# Nanobody mutations against an M67 family peptidase

The target is a bacterial M67 family peptidase: MPDALWLSPAHLDAIIEHARIHKPLEACGILAGDGEGRVREVFLMDNAEHSPTLYMMDSREQFRVFDEIDREGLELVAIFHSHPHSPAVPSPRDCELAFYPDALYLIVSLMDEQPDCHAYRIVDNQVEEAEIVVTGEDELP

The starting nanobody, numbered sequentially along its chain: QVQLQESGGGLVQAGGSLRLSCAVSGITEVPNLYYWYRQAPGKQRELVAIINIFGGAKYADSAKGRFTISRDNTKNTVYLQMDNLKPEDTAVYYCNASLGDDEYWGQGTQVTVSS

Backbone model:
């Protein structure tokens, strides 16, 4: 299936600002939505690795966020993280730790002044790029 | 003070099964990840399996379909169920627990599979 990540400008701005605040460290979080791939909520999370080249969502926050997603009747749509000093391409480590084949992985590169965002599906270390569609909330499908 | 203790290794005939356990003590938080690695004599240590905090698992090609990693967060214990064992599975098996930006290793348990 061709994959697309649907989110609003406000969602994307929040993700980018989170990434900028944490530079030079990797930032991370979770995008939750409905069963049609639309983002409804952004969860900005702490990076337990405290690293510019690795991320790991804080374990306590993982429990809280997934419980919240379930309580709201939402689903995991994507996991995002930032690359403060490298292109928006999954690293070997990103692929190793990609446990959610049904989710997309959004990578925000801050290597250049203008953020560069790419989304991927990662299954068994195979990477396939997905489309990012930025629309207003009243235009989400 | 964090300590990892593997158990469940031993000698088994080809086609048999073993269940490895690794208990973690001295921690206040549930580990984010557990890993099982193995190292055969004269070879480099290789990854066998990884499990995340919710039980999502990934396996090396050599383990797929035969090995199952699992965890019990209430006991801070990770398991490796090994079925249909082959002589090439003979190795010392090590667990690793990832906690924040730290990793901790067990001392290893010997698995020997006779033909």
């Amino acid at each position: 299936m061709p994959d697309a990540l649907w989110l609003s400008p406000a969602h994307l701005d929040a993700i980018i600002e989170h990434a900028r605040i944490h530079k030079p460290l990797e930032a991370c979080g979770i995008l939750a939505g409905d069963g049609e791939g639309r983002v409804r909520e952004v969860f900005l999370m702490d990076n337990a690795e405290h690293s510019p080249t690795l991320y790991m969502m804080d374990s306590r926050e993982q429990f809280r966020v997934f419980d919240e997603i379930d309580r709201e009747g939402l689903e995991l749509v994507a996991i995002f993280h930032s690359h403060p000093h490298s292109p928006a391409v999954p690293s070997p480590r990103d692929c190793e730790l990609a446990f959610y084949p049904d989710a997309l992985y959004l990578i925000v590169s801050l290597m250049d002044e203008q953020p560069d965002c790419h989304a991927y599906r990662i299954v068994d270390n195979q990477v396939e790029e997905a489309e990012i569609v930025v629309t207003g909330e009243d235009e989400l499908p | 003070q964090v300590q990892l203790q593997e158990s469940g290794g031993g000698l088994v005939q080809a086609g048999g099964s073993l269940r490895l356990s690794c208990a973690v003590s001295g921690i206040t938080e549930v580990p984010n990840l557990y890993y099982w690695y193995r190292q055969a004599p004269g070879k480099q240590r290789e990854l066998v399996a990884i499990i995340n905090i919710f039980g999502g698992a990934k396996y090396a090609d050599s383990a797929k379909g035969r090995f199952t990693i699992s965890r019990d967060n209430t006991k801070n214990t990770v398991y490796l169920q090994m079925d249909n064992l082959k002589p090439e599975d003979t190795a010392v098996y090590y667990c690793n627990a990832s906690l924040g930006d730290d990793e901790y290793w067990g001392q290893g348990t010997q698995v020997t599979v006779s033909s």

All complexes here are modelled, so structures and binding outcomes alike are predictions rather than measurements.

## Leu33Trp, Asn52Ala and Phe54His

The binder's Leu33 (CDR1) rests on target Met56 and Phe99. In CDR2, Asn52 touches target Phe99 and hydrogen-bonds to Tyr100, while Phe54 lies against target Gln62, Phe63 and Phe66. Does predicted binding go down after these mutations?

Yes, sharply, and no reliable pose emerges. Added bulk, a lost hydrogen bond or a more polar ring could each be responsible.

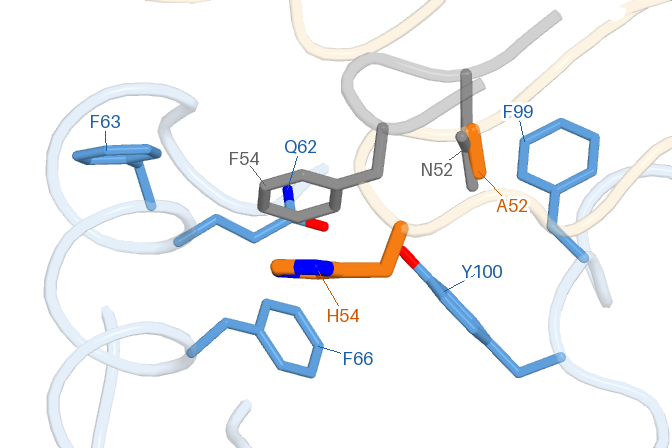
Phe54His and Asn52Ala near target Phe63, Phe66, Phe99 and Tyr100, with old side chains gray, new ones orange and target residues blue. Only one of the repeated predictions is pictured each time, with dashes for its possible hydrogen bonds; some don't hold up in repeat predictions, and the text doesn't count them.

## Tyr34Met and Lys58Gln

Binder Tyr34 has no lasting target contact. Lys58, in CDR2, hydrogen-bonds to the backbone of target Cys95 and Ala98 and lies against Glu96 and Phe99. Were the binder to carry both mutations, how would it fare?

Likely far worse than the starting design, with its placement uncertain. Lysine's reach and charge may suit those backbone carbonyls, though Tyr34Met could also disturb the fold.

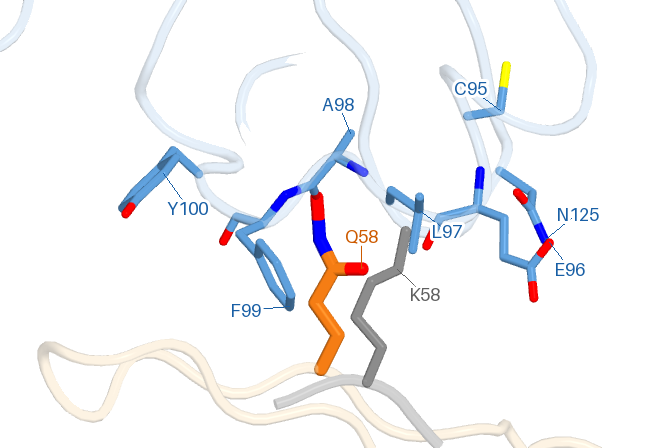
Lys58Gln beside target Cys95, Glu96, Ala98 and Phe99.

## Phe54Tyr and Gly100Lys

Binder Phe54 contacts target Gln62, Phe63 and Phe66, and Gly100 in CDR3 grazes target Ala48 and Glu49. Is this variant predicted to be the better binder?

No, it is predicted to be much worse, and it finds no dependable pose. A hydroxyl may be unwelcome among the target's phenylalanines, or lysine may not fit where glycine does.

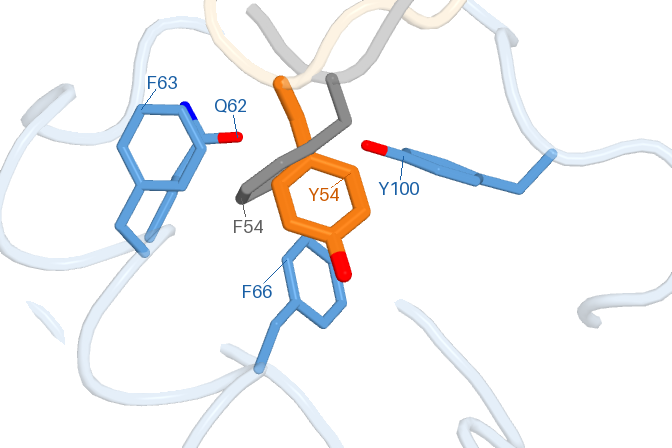
Phe54Tyr beside target Gln62, Phe63, Phe66 and Tyr100.

## Leu33Thr, Ile50Ala and Gly56Leu

Binder Leu33 touches target Met56 and Phe99. In CDR2, Ile50 meets target Glu96 and Phe99, and Gly56 brushes that same phenylalanine. What is the verdict on changing all three?

Strongly detrimental in the prediction, with no trustworthy pose. Shrinking two neighbours of target Phe99 and enlarging a third plausibly spoils the fit around its ring.

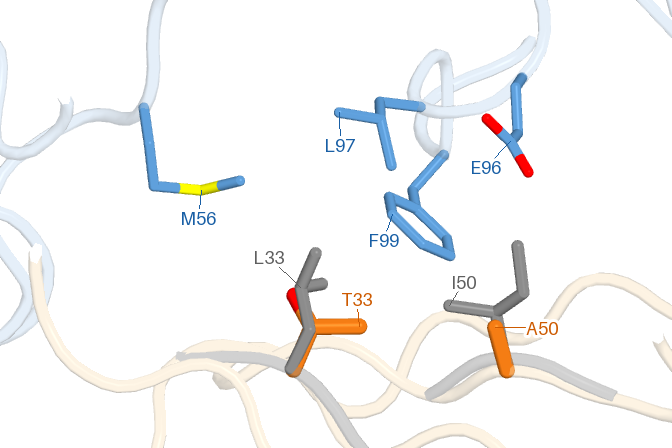
Leu33Thr and Ile50Ala, laid onto the earlier design's pose, near target Met56, Glu96, Leu97 and Phe99.

## Ser98Asp

Binder Ser98, in CDR3, only skims target Glu49. Does aspartate leave the target bound more firmly in the model?

Yes, more firmly, and Ser98Asp is carried forward. Asp98 lies against target Met56, and binder Leu33 and Ile50 gain contact with target Leu97, while Lys58 leaves target Glu96. The added packing may outweigh the repulsion between Asp98 and nearby target Glu49.

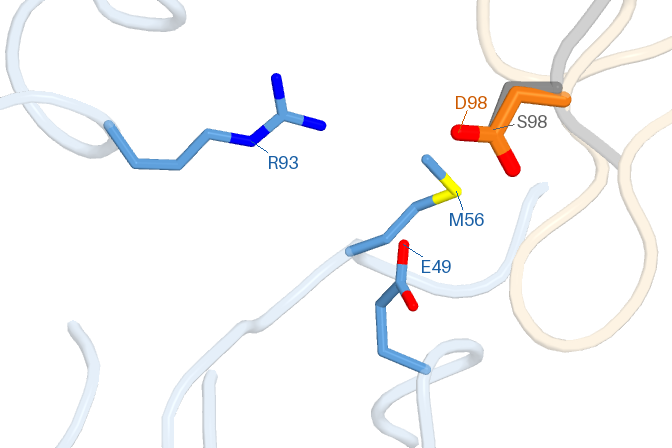
Ser98Asp with target Glu49, Met56 and Arg93.

## Leu99Glu, Gly100Leu and Asp101Ser

Binder Leu99 and Gly100 lightly touch target Ala48 and Met56. Asp101 forms a backbone-to-backbone hydrogen bond with target Ala48 and another hydrogen bond to His50. Is this CDR3 variant predicted to strengthen or weaken binding?

To weaken it greatly. None of the three new residues keeps a stable contact, and binder Asp98 loses target Met56. The loop apparently falls away from the target, though no single mutation can be blamed.

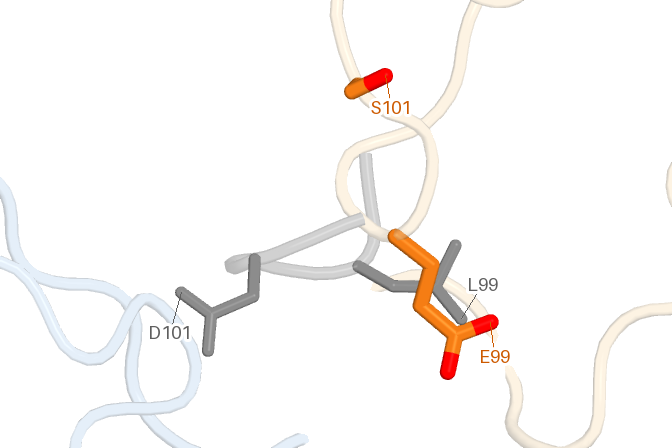
Asp101Ser and Leu99Glu, with the old binder laid onto the new pose and no target residue close enough to draw.

## Gly56Ala and Lys58Arg

Binder Gly56 grazes target Phe99, and Lys58 hydrogen-bonds to the backbone of target Cys95 and Ala98. Does predicted binding drop after these mutations?

Yes, it drops. Ala56 settles against target Phe99. Arg58 bonds to the backbone of target Cys95 and Glu96, hydrogen-bonds to Asn125 and forms a salt bridge with Asp124. Binder Leu33 loses target Leu97, but the contacts do not clearly explain the decline.

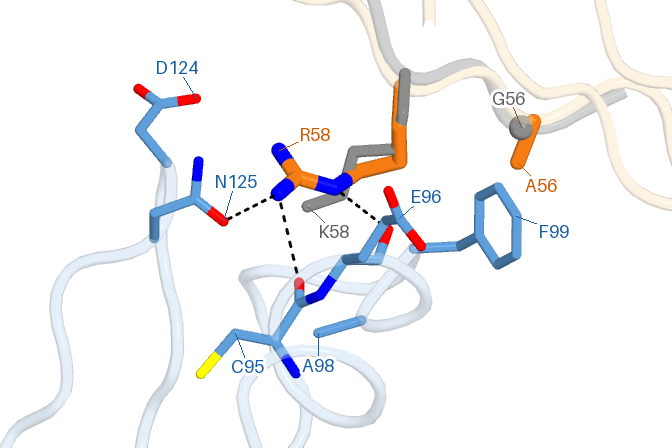
Lys58Arg and Gly56Ala near target Cys95, Glu96, Phe99, Asp124 and Asn125.

## Phe54Ser

Binder Phe54 sits against target Gln62, Phe63 and Phe66. With serine there, how would the binder compare with the best design so far?

Likely far worse, with no convincing pose. Because this mutation comes alone, it suggests that the target's aromatic patch needs nonpolar cover that small, polar serine cannot give.

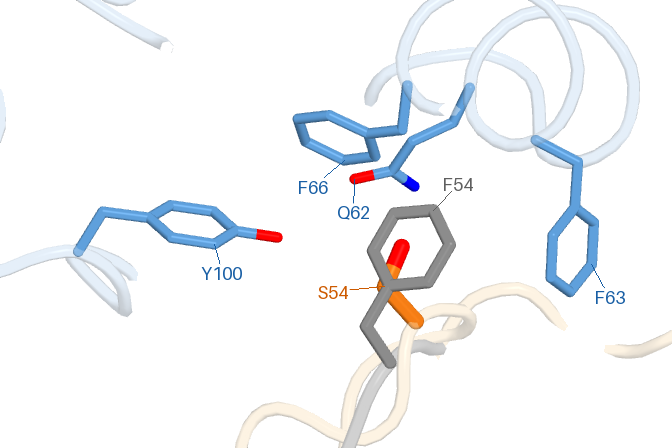
Phe54Ser facing target Gln62, Phe63, Phe66 and Tyr100.

## Tyr35Thr, Phe54Leu and Gly56Ala

Binder Tyr35 hydrogen-bonds to target Arg93, Phe54 covers target Gln62, Phe63 and Phe66, and Gly56 just reaches target Phe99. Is this variant the better predicted binder?

Yes, and all three mutations are kept. Thr35 gives up the hydrogen bond, Leu54 keeps all of phenylalanine's partners, and Ala56 touches target Phe99 and Tyr100. Framework Lys64 gains a salt bridge to target Asp124. The credit cannot be divided, but position 54 evidently needs no aromatic ring.

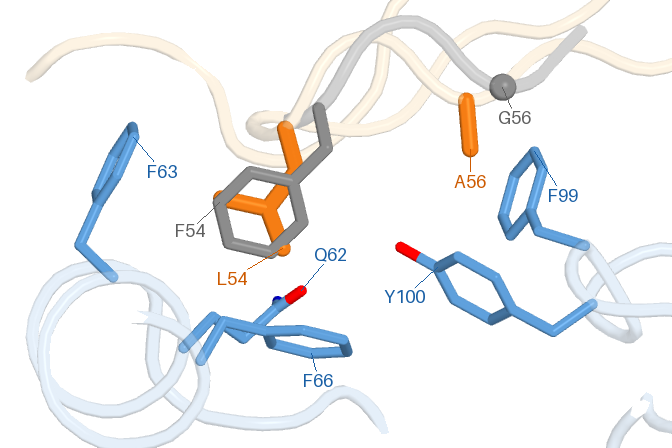
Phe54Leu and Gly56Ala against target Gln62, Phe63, Phe66, Phe99 and Tyr100.

## Leu33Thr, Ile50Asn and Asn52Arg

Binder Leu33, Ile50 and Asn52 all touch target Phe99. Leu33 also meets target Met56 and Leu97, and Asn52 hydrogen-bonds to target Tyr100. What is the verdict here?

Predicted to be highly detrimental, with no settled pose. Surrounding target Phe99 with polar and charged groups probably strips away its hydrophobic shelter.

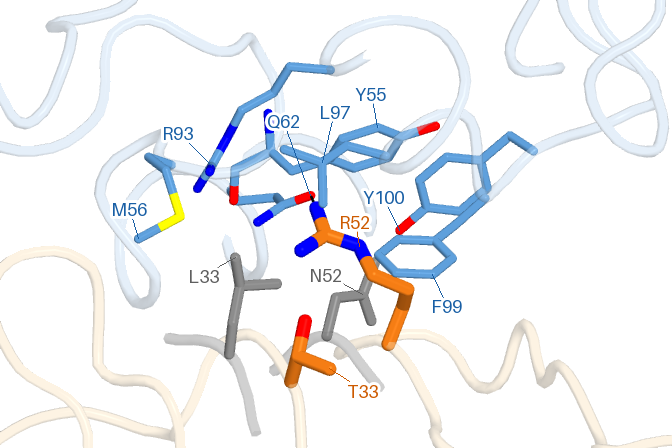
Asn52Arg and Leu33Thr near target Met56, Leu97, Phe99 and Tyr100.

## Ile50Gln and Gly100Tyr

Binder Ile50 rests on target Phe99, while Gly100 skims target Ala48, Glu49 and Met56. Is the modelled hold on the target any firmer with these mutations?

No, it is far weaker, and the pose is unreliable. Glutamine may be too polar for the phenylalanine, or tyrosine too large for its place in CDR3.

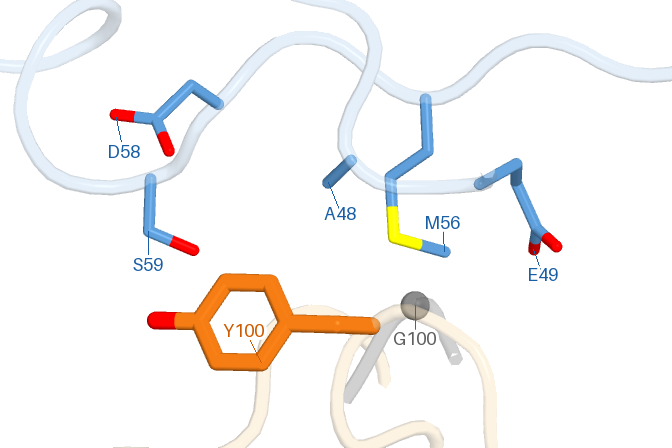
Gly100Tyr, laid onto the earlier design's pose, near target Ala48, Glu49 and Met56.

## Ile50Lys and Leu54Trp

Binder Ile50 contacts target Phe99, and Leu54 contacts target Gln62, Phe63 and Phe66. Are these mutations expected to strengthen or weaken binding?

To weaken it severely, leaving no credible pose. Lysine brings charge to a nonpolar contact, and tryptophan may overfill a site that accepts leucine or phenylalanine.

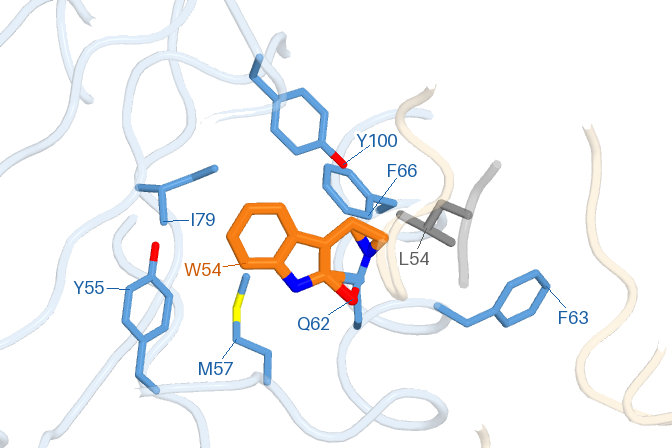
Leu54Trp among target Gln62, Phe63, Phe66 and Tyr100.

## Ile53Ser

Binder Ile53, in CDR2, lies against target Ser59, Gln62 and Phe63. Does predicted binding go down with serine?

Yes, it goes down. Ser53 hydrogen-bonds to target Ser59 but gives up the packing, and binder Asn32 loses its bond to the backbone of target Met57. The new hydrogen bond seems a poor trade for nonpolar contact.

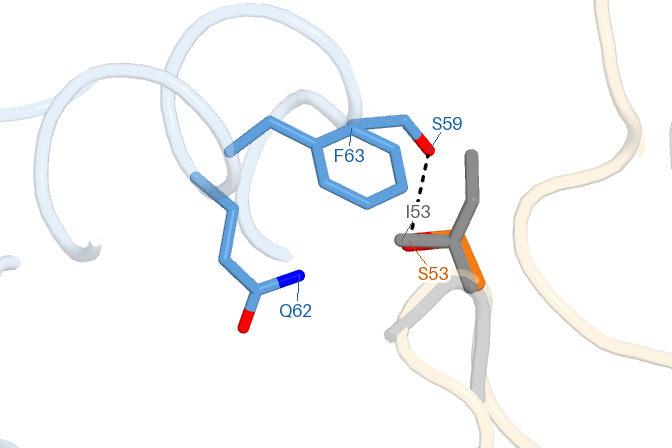
Ile53Ser beside target Ser59, Gln62 and Phe63.

## Pro31Ile and Ile53Val

Binder Pro31, in CDR1, has no persistent target contact, while Ile53 touches target Ser59, Gln62 and Phe63. How would a binder with both mutations fare?

Likely better than the best design so far, so both are carried forward. Val53 keeps the same partners, and Ile31 remains off the interface. The contacts do not explain the gain, which could come from either mutation.

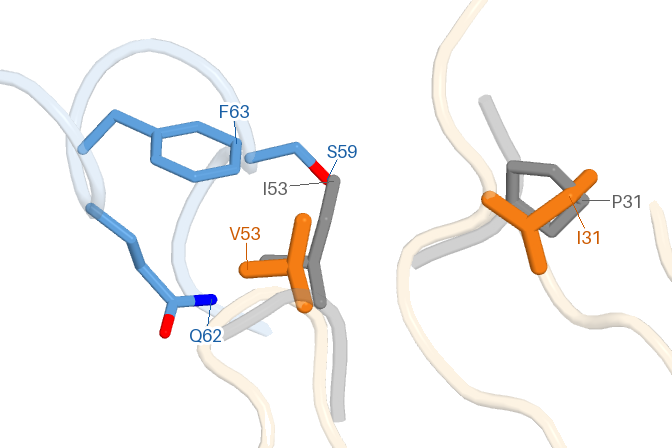
Ile53Val and Pro31Ile, shown with target Ser59, Gln62 and Phe63.

## Ala56Ser and Gly100Ala

Binder Ala56 touches target Phe99 and Tyr100, and Gly100 brushes target Ala48, Glu49 and Met56. Is this variant predicted to bind better?

No, much worse. Ser56 keeps both partners and Ala100 presses on target Ala48, but binder Asp101 loses its backbone hydrogen bond to that residue. Even a methyl group may displace CDR3, although serine's polarity could contribute too.

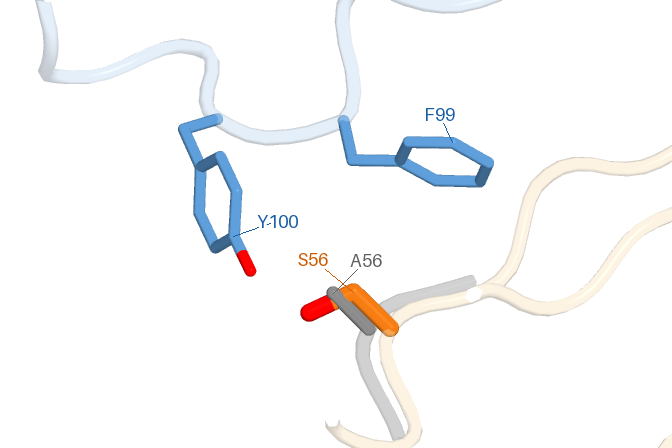
Ala56Ser beside target Phe99 and Tyr100.

## Asn32Trp, Asn52Val and Val53Tyr

Binder Asn32 touches target Met56 and hydrogen-bonds to Ser59 and the Met57 backbone. Asn52 bonds to target Tyr100, and Val53 meets target Ser59, Gln62 and Phe63. What is the verdict on this combination?

Very detrimental as modelled, with no reliable placement. Losing both asparagines' hydrogen bonds while adding two large rings probably disrupts a close fit.

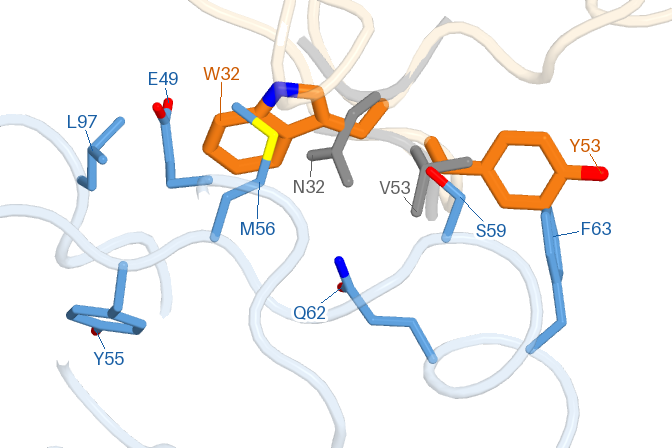
Asn32Trp and Val53Tyr, laid onto the earlier design's pose, near target Met56, Ser59, Gln62 and Phe63.

## The best design and what the target wants

The best design carries Pro31Ile, Tyr35Thr, Ile53Val, Phe54Leu, Gly56Ala and Ser98Asp. It is predicted to bind far better than the starting nanobody, with a confidently modelled interface.

Its sequence: QVQLQESGGGLVQAGGSLRLSCAVSGITEVINLYTWYRQAPGKQRELVAIINVLGAAKYADSAKGRFTISRDNTKNTVYLQMDNLKPEDTAVYYCNADLGDDEYWGQGTQVTVSS

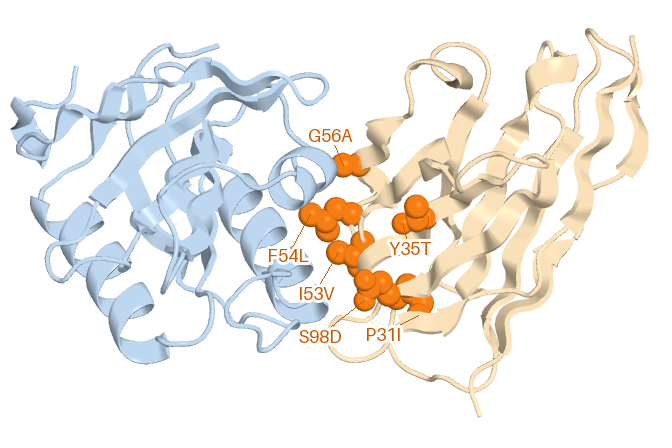
The whole final complex, with the target pale blue, the binder pale orange and side chains that differ from the start as orange spheres.

The predictions favor moderately sized nonpolar side chains on two target patches. Binder Leu33, Ile50 and Ala56 surround target Phe99, while Val53 and Leu54 cover the helix bearing target Gln62, Phe63 and Phe66. Isoleucine also serves at position 53, as does phenylalanine at 54.

Around these, the favored design keeps specific polar contacts: binder Asn32 to target Met57 and Ser59, Asn52 to target Tyr100, Lys58 to the backbone of target Cys95 and Glu96, and Lys64 to target Asp124. In CDR3, the predictions favor Asp98 against target Met56, glycine at 100, and Asp101 bonded to target Ala48 and His50.

They argue most directly against serine at binder position 53 or 54. Polar replacements at 33 or 50, tryptophan or tyrosine added at the interface, and any side chain tried at 100 also accompany weaker predicted binding, though only in combination with other mutations.